Scientist: How does an antibody grip a surface where positive and negative side chains sit close together, among hydrophobic patches and exposed backbone? This site on the KilA-N domain-containing protein from Enterobacteriaceae poses that problem.

The target sequence is: MNIQHKHSGHIITIVDHSFKANESGMWNLTEIWKVLGLTRSKAPSEWRTKDAKRLTDTQKMRVEKVGIESTTYADKQATLKYAGWVSPEFEDMVYAAFESILEMPEVAT

The starting antibody Fv is: VH: EVQLVQSGAEVKKPGESLKISCKGSGYDITDYDLGWVRQMPGKGLEWMGDIDAFLNFITYSEKFKVQVTISADKSISTAYLQWSSLKASDTAMYYCARRIREYDDPSDDDAEYWGQGTLVTVSS VL: DIVMTQTPLSLSVTPGQPASISCRSSQSLVSKSGNTYLHWYLQKPGQSPQLLIYKVSNRASGVPDRFSGSGSGTDFTLKISRVEAEDVGVYYCSQFVSKPPTFGQGTKVEIK

Computed backbone of the complex, before any changes:
């Protein structure tokens, strides 16, 4: 099976911090939350809406648990949905970060 | 008030099946992990596994992975521990617990609660 | 599995006197995020276990301040500054840094 993930290794920049997608084309939301200093109530593990459940069920988002700690990975769609759950302002920032990739074709390939 | 109420004591024979329950009230069971703990007569505590009922993500201790099934029914706020074939060595007290969320710097609302226990006796 | 070793396994204390229980783990309980997931539980006679201390030194809700926890890495201590009759029971340390979570053997505390 020769599946290439669309965003594998792609970098988005949010508030001067760079975040690289893994080999599955997913960003580490737990890392984004921690690096950007978002509050505890906005941690990915607190996101328990119908959208969060659906995105997990459809493999657009994945939770990895090691001991008691968890890490949430998300593709572009799930990353934007998480950002919208955090706040409209944060959603705008993340959307702009993804738009920057698309406006530079050699980066977005 | 948060409460965990377990099903009553069971007396069973080897080879029989069993499903015991833990009903949570006063909170949404999808908000906290729920764990199962075994205490054999006169012995200490052993962690069996837990369930994240929001994700339906179940983690087993390797010792118990093939011996029991952990599940939940969110519509009635109830978690289950189940054996397909009991052994005499399964005689023990079984507790359920709503785990504190210590990873996220818990508040008073995130306190840990334990059920009263279910005594399971397996003998011929 | 991470082995948790408690000492002593039994402790007889005069009311009003301090008590100290030691817990040692077979490997570090510090996660990669820097948290130390060492907890203390009390099981009073005939009761379910109750959480006393989480993450080394944080008292659970409703736990009196005569209980304190300390330690780092692999060596941890629970102290009761003045033991009362209601403090009798079995104390367990526990780790949640790796799977499976594990408990110590327990320390039975009695009033002398």
């Amino acid at each position: 099976m020769n599946i290439q993930h669309k965003h594998s290794g792609h970098i988005i920049t949010i508030v001067d911090h760079s975040f690289k997608a893994n080999e599955s084309g997913m960003w580490n939301l737990t890392e984004i939350w921690k690096v950007l200093g978002l509050t505890r109530s906005k941690a990915p593990s607190e996101w328990r809406t119908k959208d969060a459940k659906r995105l997990t069920d459809t493999q657009k988002m994945r939770v990895e648990k090691v001991g008691i700690e968890s890490t949430t990975y998300a593709d572009k769609q799930a990353t934007l949905k998480y950002a919208g759950w955090v706040s409209p302002e944060f959603e705008d920032m993340v959307y702009a970060a993804f738009e920057s990739i698309l406006e530079m074709p050699e980066v977005a390939t | 008030e948060v409460q965990l109420v377990q099903s009553g004591a069971e007396v069973k024979k080897p080879g029989e099946s069993l499903k015991i329950s833990c009903k949570g009230s006063g909170y949404d069971i999808t908000d906290y992990d729920l764990g199962w703990v075994r205490q054999m007569p006169g012995k200490g505590l052993e962690w069996m596994g837990d369930i994240d009922a929001f994700l339906n993500f179940i983690t087993y201790s390797e010792k118990f992975k093939v011996q029991v099934t952990i599940s939940a029914d969110k519509s009635i706020s109830t978690a289950y521990l189940q054996w397909s074939s009991l052994k005499a060595s399964d005689t023990a007290m079984y507790y359920c617990a709503r785990r504190i969320r210590e990873y996220d710097d818990p508040s008073d609302d995130d306190a840990e609660y334990w059920g009263q226990g279910t005594l399971v006796t397996v003998s011929s | 599995d991470i082995v948790m070793t408690q000492t002593p396994l039994s402790l007889s204390v005069t009311p009003g006197q301090p008590a100290s229980i030691s817990c040692r783990s077979s490997q570090s309980l510090v996660s990669k995020s820097g948290n130390t997931y060492l907890h203390w539980y009390l099981q009073k006679p005939g009761q379910s276990p109750q959480l006393l201390i989480y993450k080394v030194s944080n008292r659970a809700s409703g736990v009196p301040d005569r209980f304190s926890g300390s330690g780092s890495g692999t060596d941890f201590t629970l102290k009761i500054s003045r033991v009362e009759a209601e403090d009798v029971g079995v104390y367990y340390c526990s780790q949640f840094v790796s799977k499976p979570p594990t408990f110590g053997q327990g320390t039975k505390v009695e009033i002398k």

Colleague: At the start, heavy chain (HC) Asp33 and Asp52 pair with target Lys65, while the light chain (LC) gathers around target Ile68 and Glu69. Numbering runs sequentially along each chain, not by an antibody scheme. All structures and binding effects here are computed, not measured, and may be mistaken.

Scientist: What does LC Lys99Asn do in CDR-L3?

Colleague: Predicted affinity is higher, and this candidate becomes the running best. Lysine rests against target Gly67, whereas asparagine hydrogen-bonds to the backbone of target Lys65 and Gly67. A short amide seems well matched to that exposed backbone. Elsewhere, HC Tyr103 gains contact with target Trp33 and Ala43.

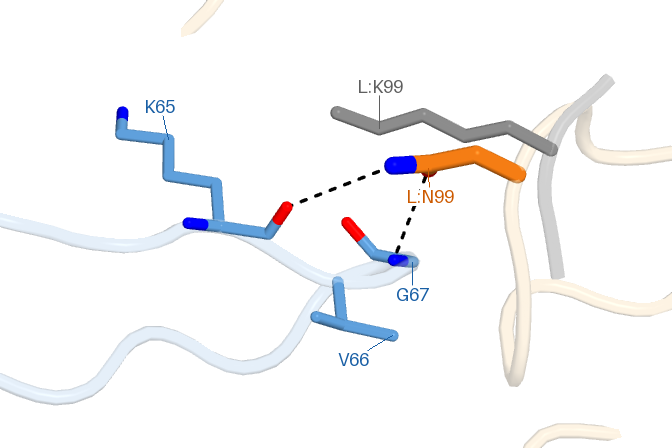
LC Lys99Asn, with the old side chain gray, the new one orange, and target Lys65, Val66 and Gly67 blue. The close-ups each come from a single predicted structure, whose polar contacts are dashed; the text follows the consensus of the predictions, so the two can differ.

Scientist: And reversing a charge in CDR-H3 with HC Asp105Arg?

Colleague: Predicted affinity is about the same, so aspartate stays. It only grazes target Arg40, and arginine finds no lasting partner, so there is probably little to gain or lose.

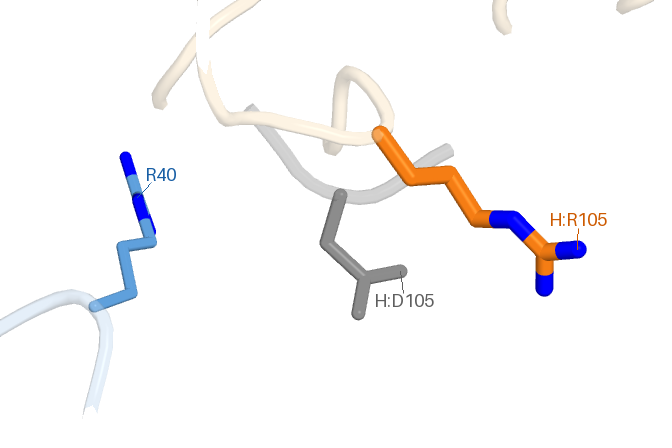
HC Asp105Arg, shown with target Arg40.

Scientist: What about LC Asn99Ile?

Colleague: That mutation is computed to be unfavorable. Isoleucine lies against target Val66, but its side chain cannot hydrogen-bond to the target backbone. The nonpolar contact apparently fails to replace those bonds, and asparagine is kept.

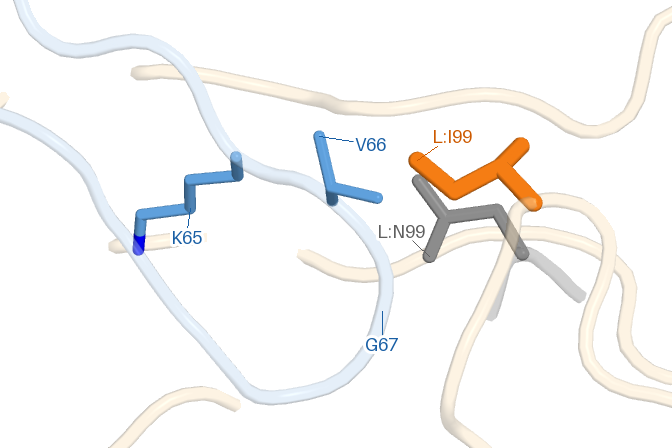
LC Asn99Ile beside target Lys65, Val66 and Gly67.

Scientist: How does HC Asp52Asn/Phe54Gly with LC Ser31Gln/Ser33Thr fare?

Colleague: It is expected to be a much weaker binder and is dropped. In the running best, HC Asp52 forms salt bridges with target Arg48 and Lys65, HC Phe54 leans on target Arg48 and Lys53, and both LC serines hydrogen-bond to target Glu69. The candidate cannot be placed reliably, so its contacts are unknown. Losing a charge and a ring from CDR-H2 could be costly, but no single mutation can be blamed.

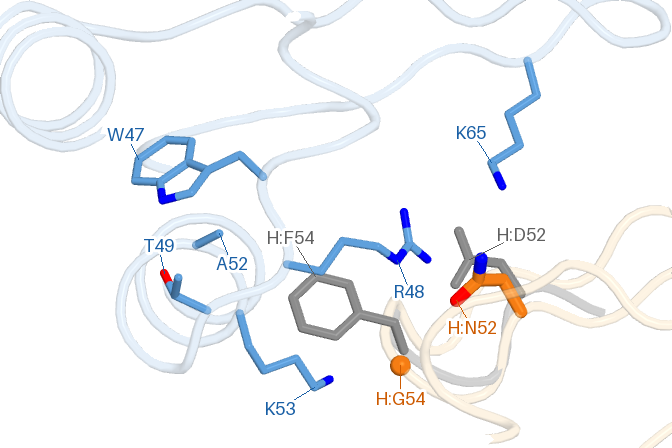
HC Asp52Asn/Phe54Gly laid onto the earlier design's pose, with target residues including Arg48, Lys53 and Lys65.

Scientist: What happens with LC Asn99Val?

Colleague: Predicted affinity is far lower, so asparagine remains. Valine gives up the backbone hydrogen bonds and scarcely reaches target Gly67, although LC Asn35 gains a bond to target Glu69. It may do worse than isoleucine because it also lacks the packing against target Val66.

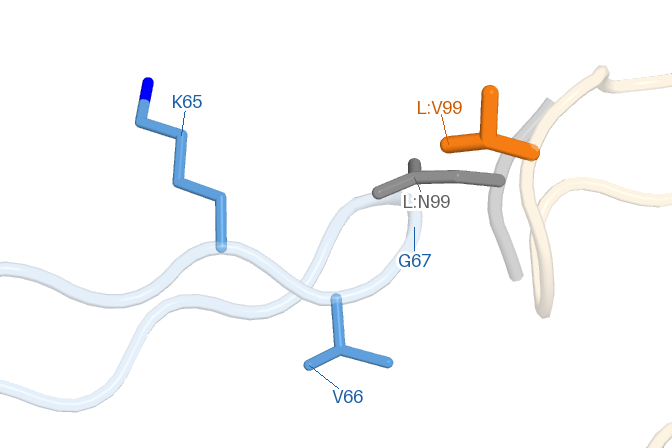
LC Asn99Val with target Lys65, Val66 and Gly67.

Scientist: And HC Asp105Pro?

Colleague: The mutation is computed to be roughly neutral and is not kept. A faint contact with target Arg40 gives way to no consistent contact. As with arginine, this suggests the position contributes little in this design.

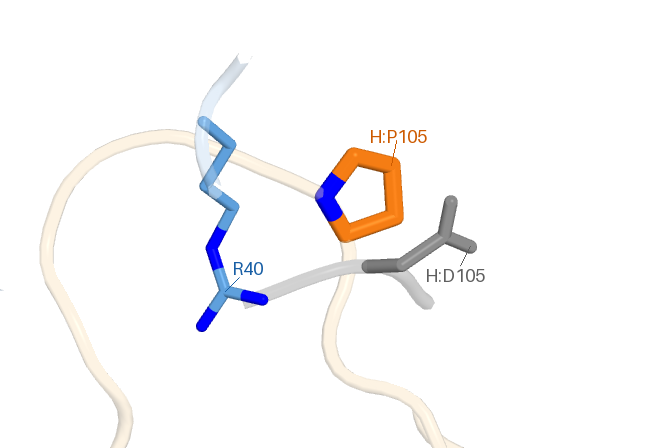
HC Asp105Pro, shown with target Arg40.

Scientist: What does HC Asp31Asn do in CDR-H1?

Colleague: It leaves predicted affinity essentially unchanged, and the running best stands. Both side chains merely brush target Arg48, probably too lightly for the charge to matter.

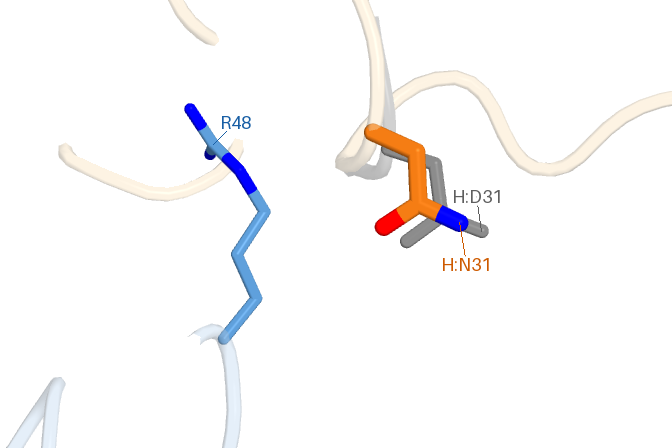
HC Asp31Asn near target Arg48.

Scientist: How about HC Leu55Thr in CDR-H2?

Colleague: A weaker binder is expected, so leucine stays. It spans target Thr56 and Val63, while the shorter, more polar threonine reaches only Thr56. Lost hydrophobic contact is the likely cost. HC Lys74 also comes near target Lys53, which may add repulsion.

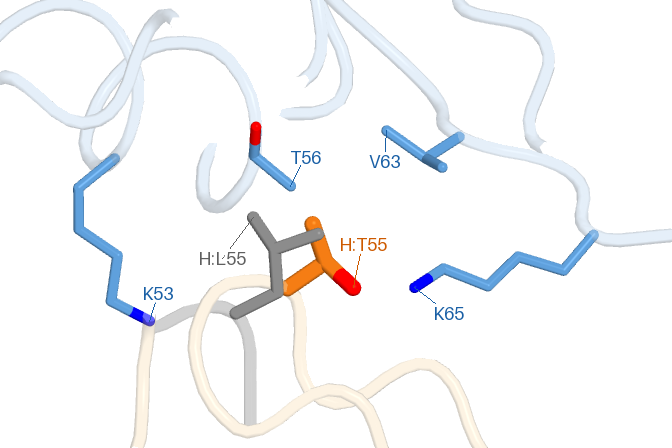
HC Leu55Thr among target Lys53, Thr56, Val63 and Lys65.

Scientist: What does LC Ser33Thr do alone, in CDR-L1?

Colleague: Predicted affinity holds about level, and serine is retained. Threonine preserves the hydroxyl and the hydrogen bond to target Glu69, adding some packing there without evident benefit. By itself, then, it does not explain the earlier combination's loss.

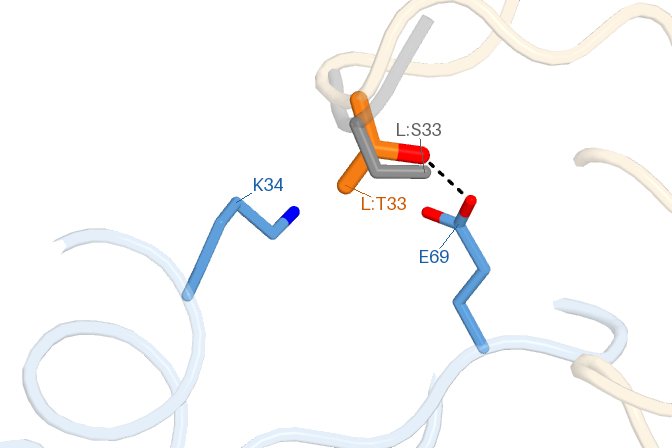
LC Ser33Thr with target Lys34 and Glu69.

Scientist: And LC Asn99Trp?

Colleague: It is computed to be unfavorable and is set aside. Despite its size, tryptophan only skims target Gly67, and the asparagine's hydrogen bonds vanish. Taken with isoleucine and valine, this suggests that hydrophobic bulk is a poor substitute for the amide.

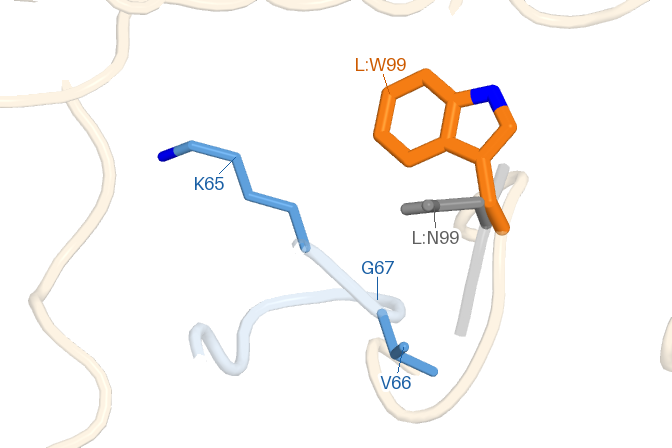
LC Asn99Trp beside target Lys65, Val66 and Gly67.

Scientist: What comes of HC Asp52Tyr/Arg99Val/Ile100Trp with LC Tyr37Asn?

Colleague: Predicted affinity is much lower, and the running best is unchanged. No dependable bound arrangement emerges, so only the old contacts offer clues. HC Arg99 and Ile100 hardly meet target Ile68, but HC Asp52 supplies salt bridges, and LC Tyr37 lies against target Ile68 and hydrogen-bonds to target Glu69. Both this and the earlier combination remove HC Asp52, which hints at its importance without isolating it.

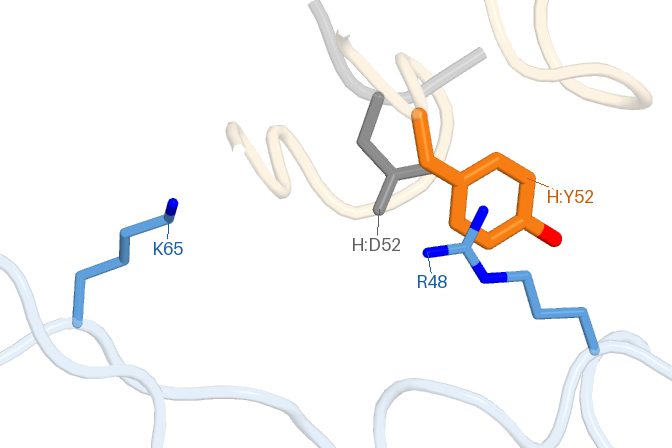
HC Asp52Tyr with target Arg48 and Lys65.

Scientist: What about reversing a charge in CDR-H3 with HC Asp104Arg?

Colleague: This candidate is expected to be a stronger binder and becomes the running best. Aspartate makes only glancing contact with target Arg40, whereas arginine forms a salt bridge with target Glu46, the likely source of the gain. Nearby, HC Arg101 adds a hydrogen bond to the backbone of target Ser45, though it also approaches the similarly charged target Arg48.

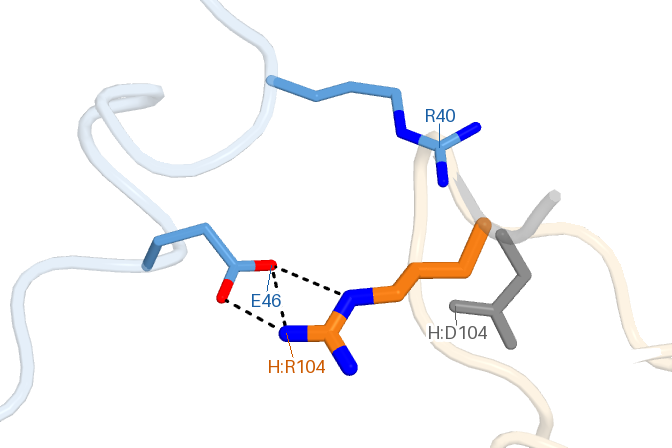
HC Asp104Arg with target Arg40 and Glu46.

Scientist: How does HC Phe54Ile fare?

Colleague: It is computed to be strongly unfavorable, so phenylalanine stays. The ring covers target Arg48, Ala52 and Lys53, while isoleucine keeps only Arg48. Arginine and lysine have long hydrocarbon stems, and a broad, flat ring probably covers such a patch better than a branched chain.

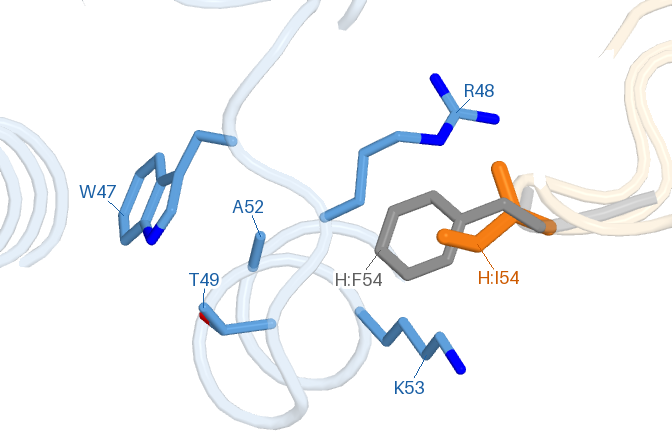
HC Phe54Ile among target residues including Arg48, Ala52 and Lys53.

Scientist: And HC Asn56Asp/Glu102Pro with LC Phe96Gln/Pro101Trp?

Colleague: Predicted affinity is higher, making this the running best. HC Asp56 forms a salt bridge with target Lys53, where asparagine has no stable partner. HC Pro102 trades glutamate's contacts with target Glu69 and Ser70 for packing against target Ile68. LC Gln96 keeps the backbone-to-backbone hydrogen bond to that isoleucine and now nestles against it too. LC Trp101 reaches target Gly67 and Ile68, where proline makes no lasting contact. LC Asn99 does lose its bond to target Lys65. Enclosing the isoleucine and pairing a charge may both help, but their shares cannot be separated.

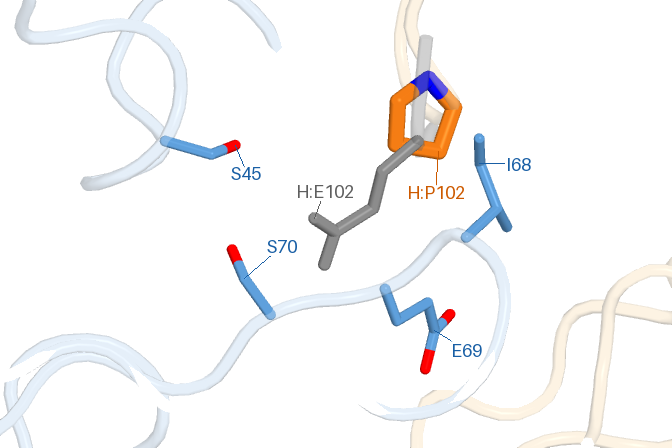
HC Glu102Pro with target Ser45, Ile68, Glu69 and Ser70.

Scientist: What does LC Trp101Phe do?

Colleague: A similarly strong binder is expected, and tryptophan stays. Either ring covers target Gly67 and Ile68, so the smaller one seems sufficient. HC Arg101 loses its packing against target Glu46, and LC Asn99 its bond to target Gly67. The contacts do not explain why those losses cost so little.

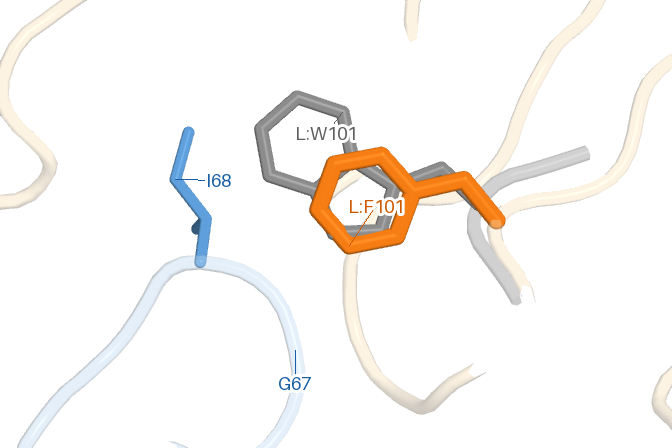
LC Trp101Phe beside target Gly67 and Ile68.

Scientist: Which design comes out best overall?

Colleague: The one carrying HC Asn56Asp/Glu102Pro/Asp104Arg and LC Phe96Gln/Lys99Asn/Pro101Trp. Its predicted affinity is far higher than the starting design's, and its interface is modelled with confidence.

Its sequence is: VH: EVQLVQSGAEVKKPGESLKISCKGSGYDITDYDLGWVRQMPGKGLEWMGDIDAFLDFITYSEKFKVQVTISADKSISTAYLQWSSLKASDTAMYYCARRIRPYRDPSDDDAEYWGQGTLVTVSS VL: DIVMTQTPLSLSVTPGQPASISCRSSQSLVSKSGNTYLHWYLQKPGQSPQLLIYKVSNRASGVPDRFSGSGSGTDFTLKISRVEAEDVGVYYCSQQVSNPWTFGQGTKVEIK

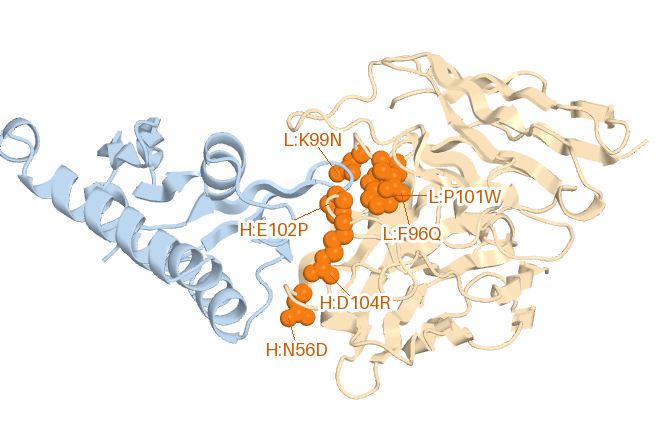
The whole final complex, with the target pale blue, the binder pale orange, and side chains that differ from the start as orange spheres.

Scientist: So what does this target want from a binder?

Colleague: The predictions favor an aromatic ring at HC 54 across target Arg48, Ala52 and Lys53, and a hydrophobic side chain at HC 55 long enough to reach target Val63. They also favor a positive charge at HC 104 for target Glu46, and a small amide at LC 99 beside the target backbone. Single mutations support each of these.

Less directly, they favor acids at HC 52 and 56 facing the target's basic residues, and close packing around target Ile68 from HC Pro102, LC Gln96 and an aromatic at LC 101. Hydroxyls at LC 31, 33 and 37 remain as partners for target Glu69, while HC 31 and 105 tolerate the substitutions tried. The predictions argue against hydrophobic residues at LC 99, smaller side chains at HC 54 or 55, and stripping out several established contacts at once.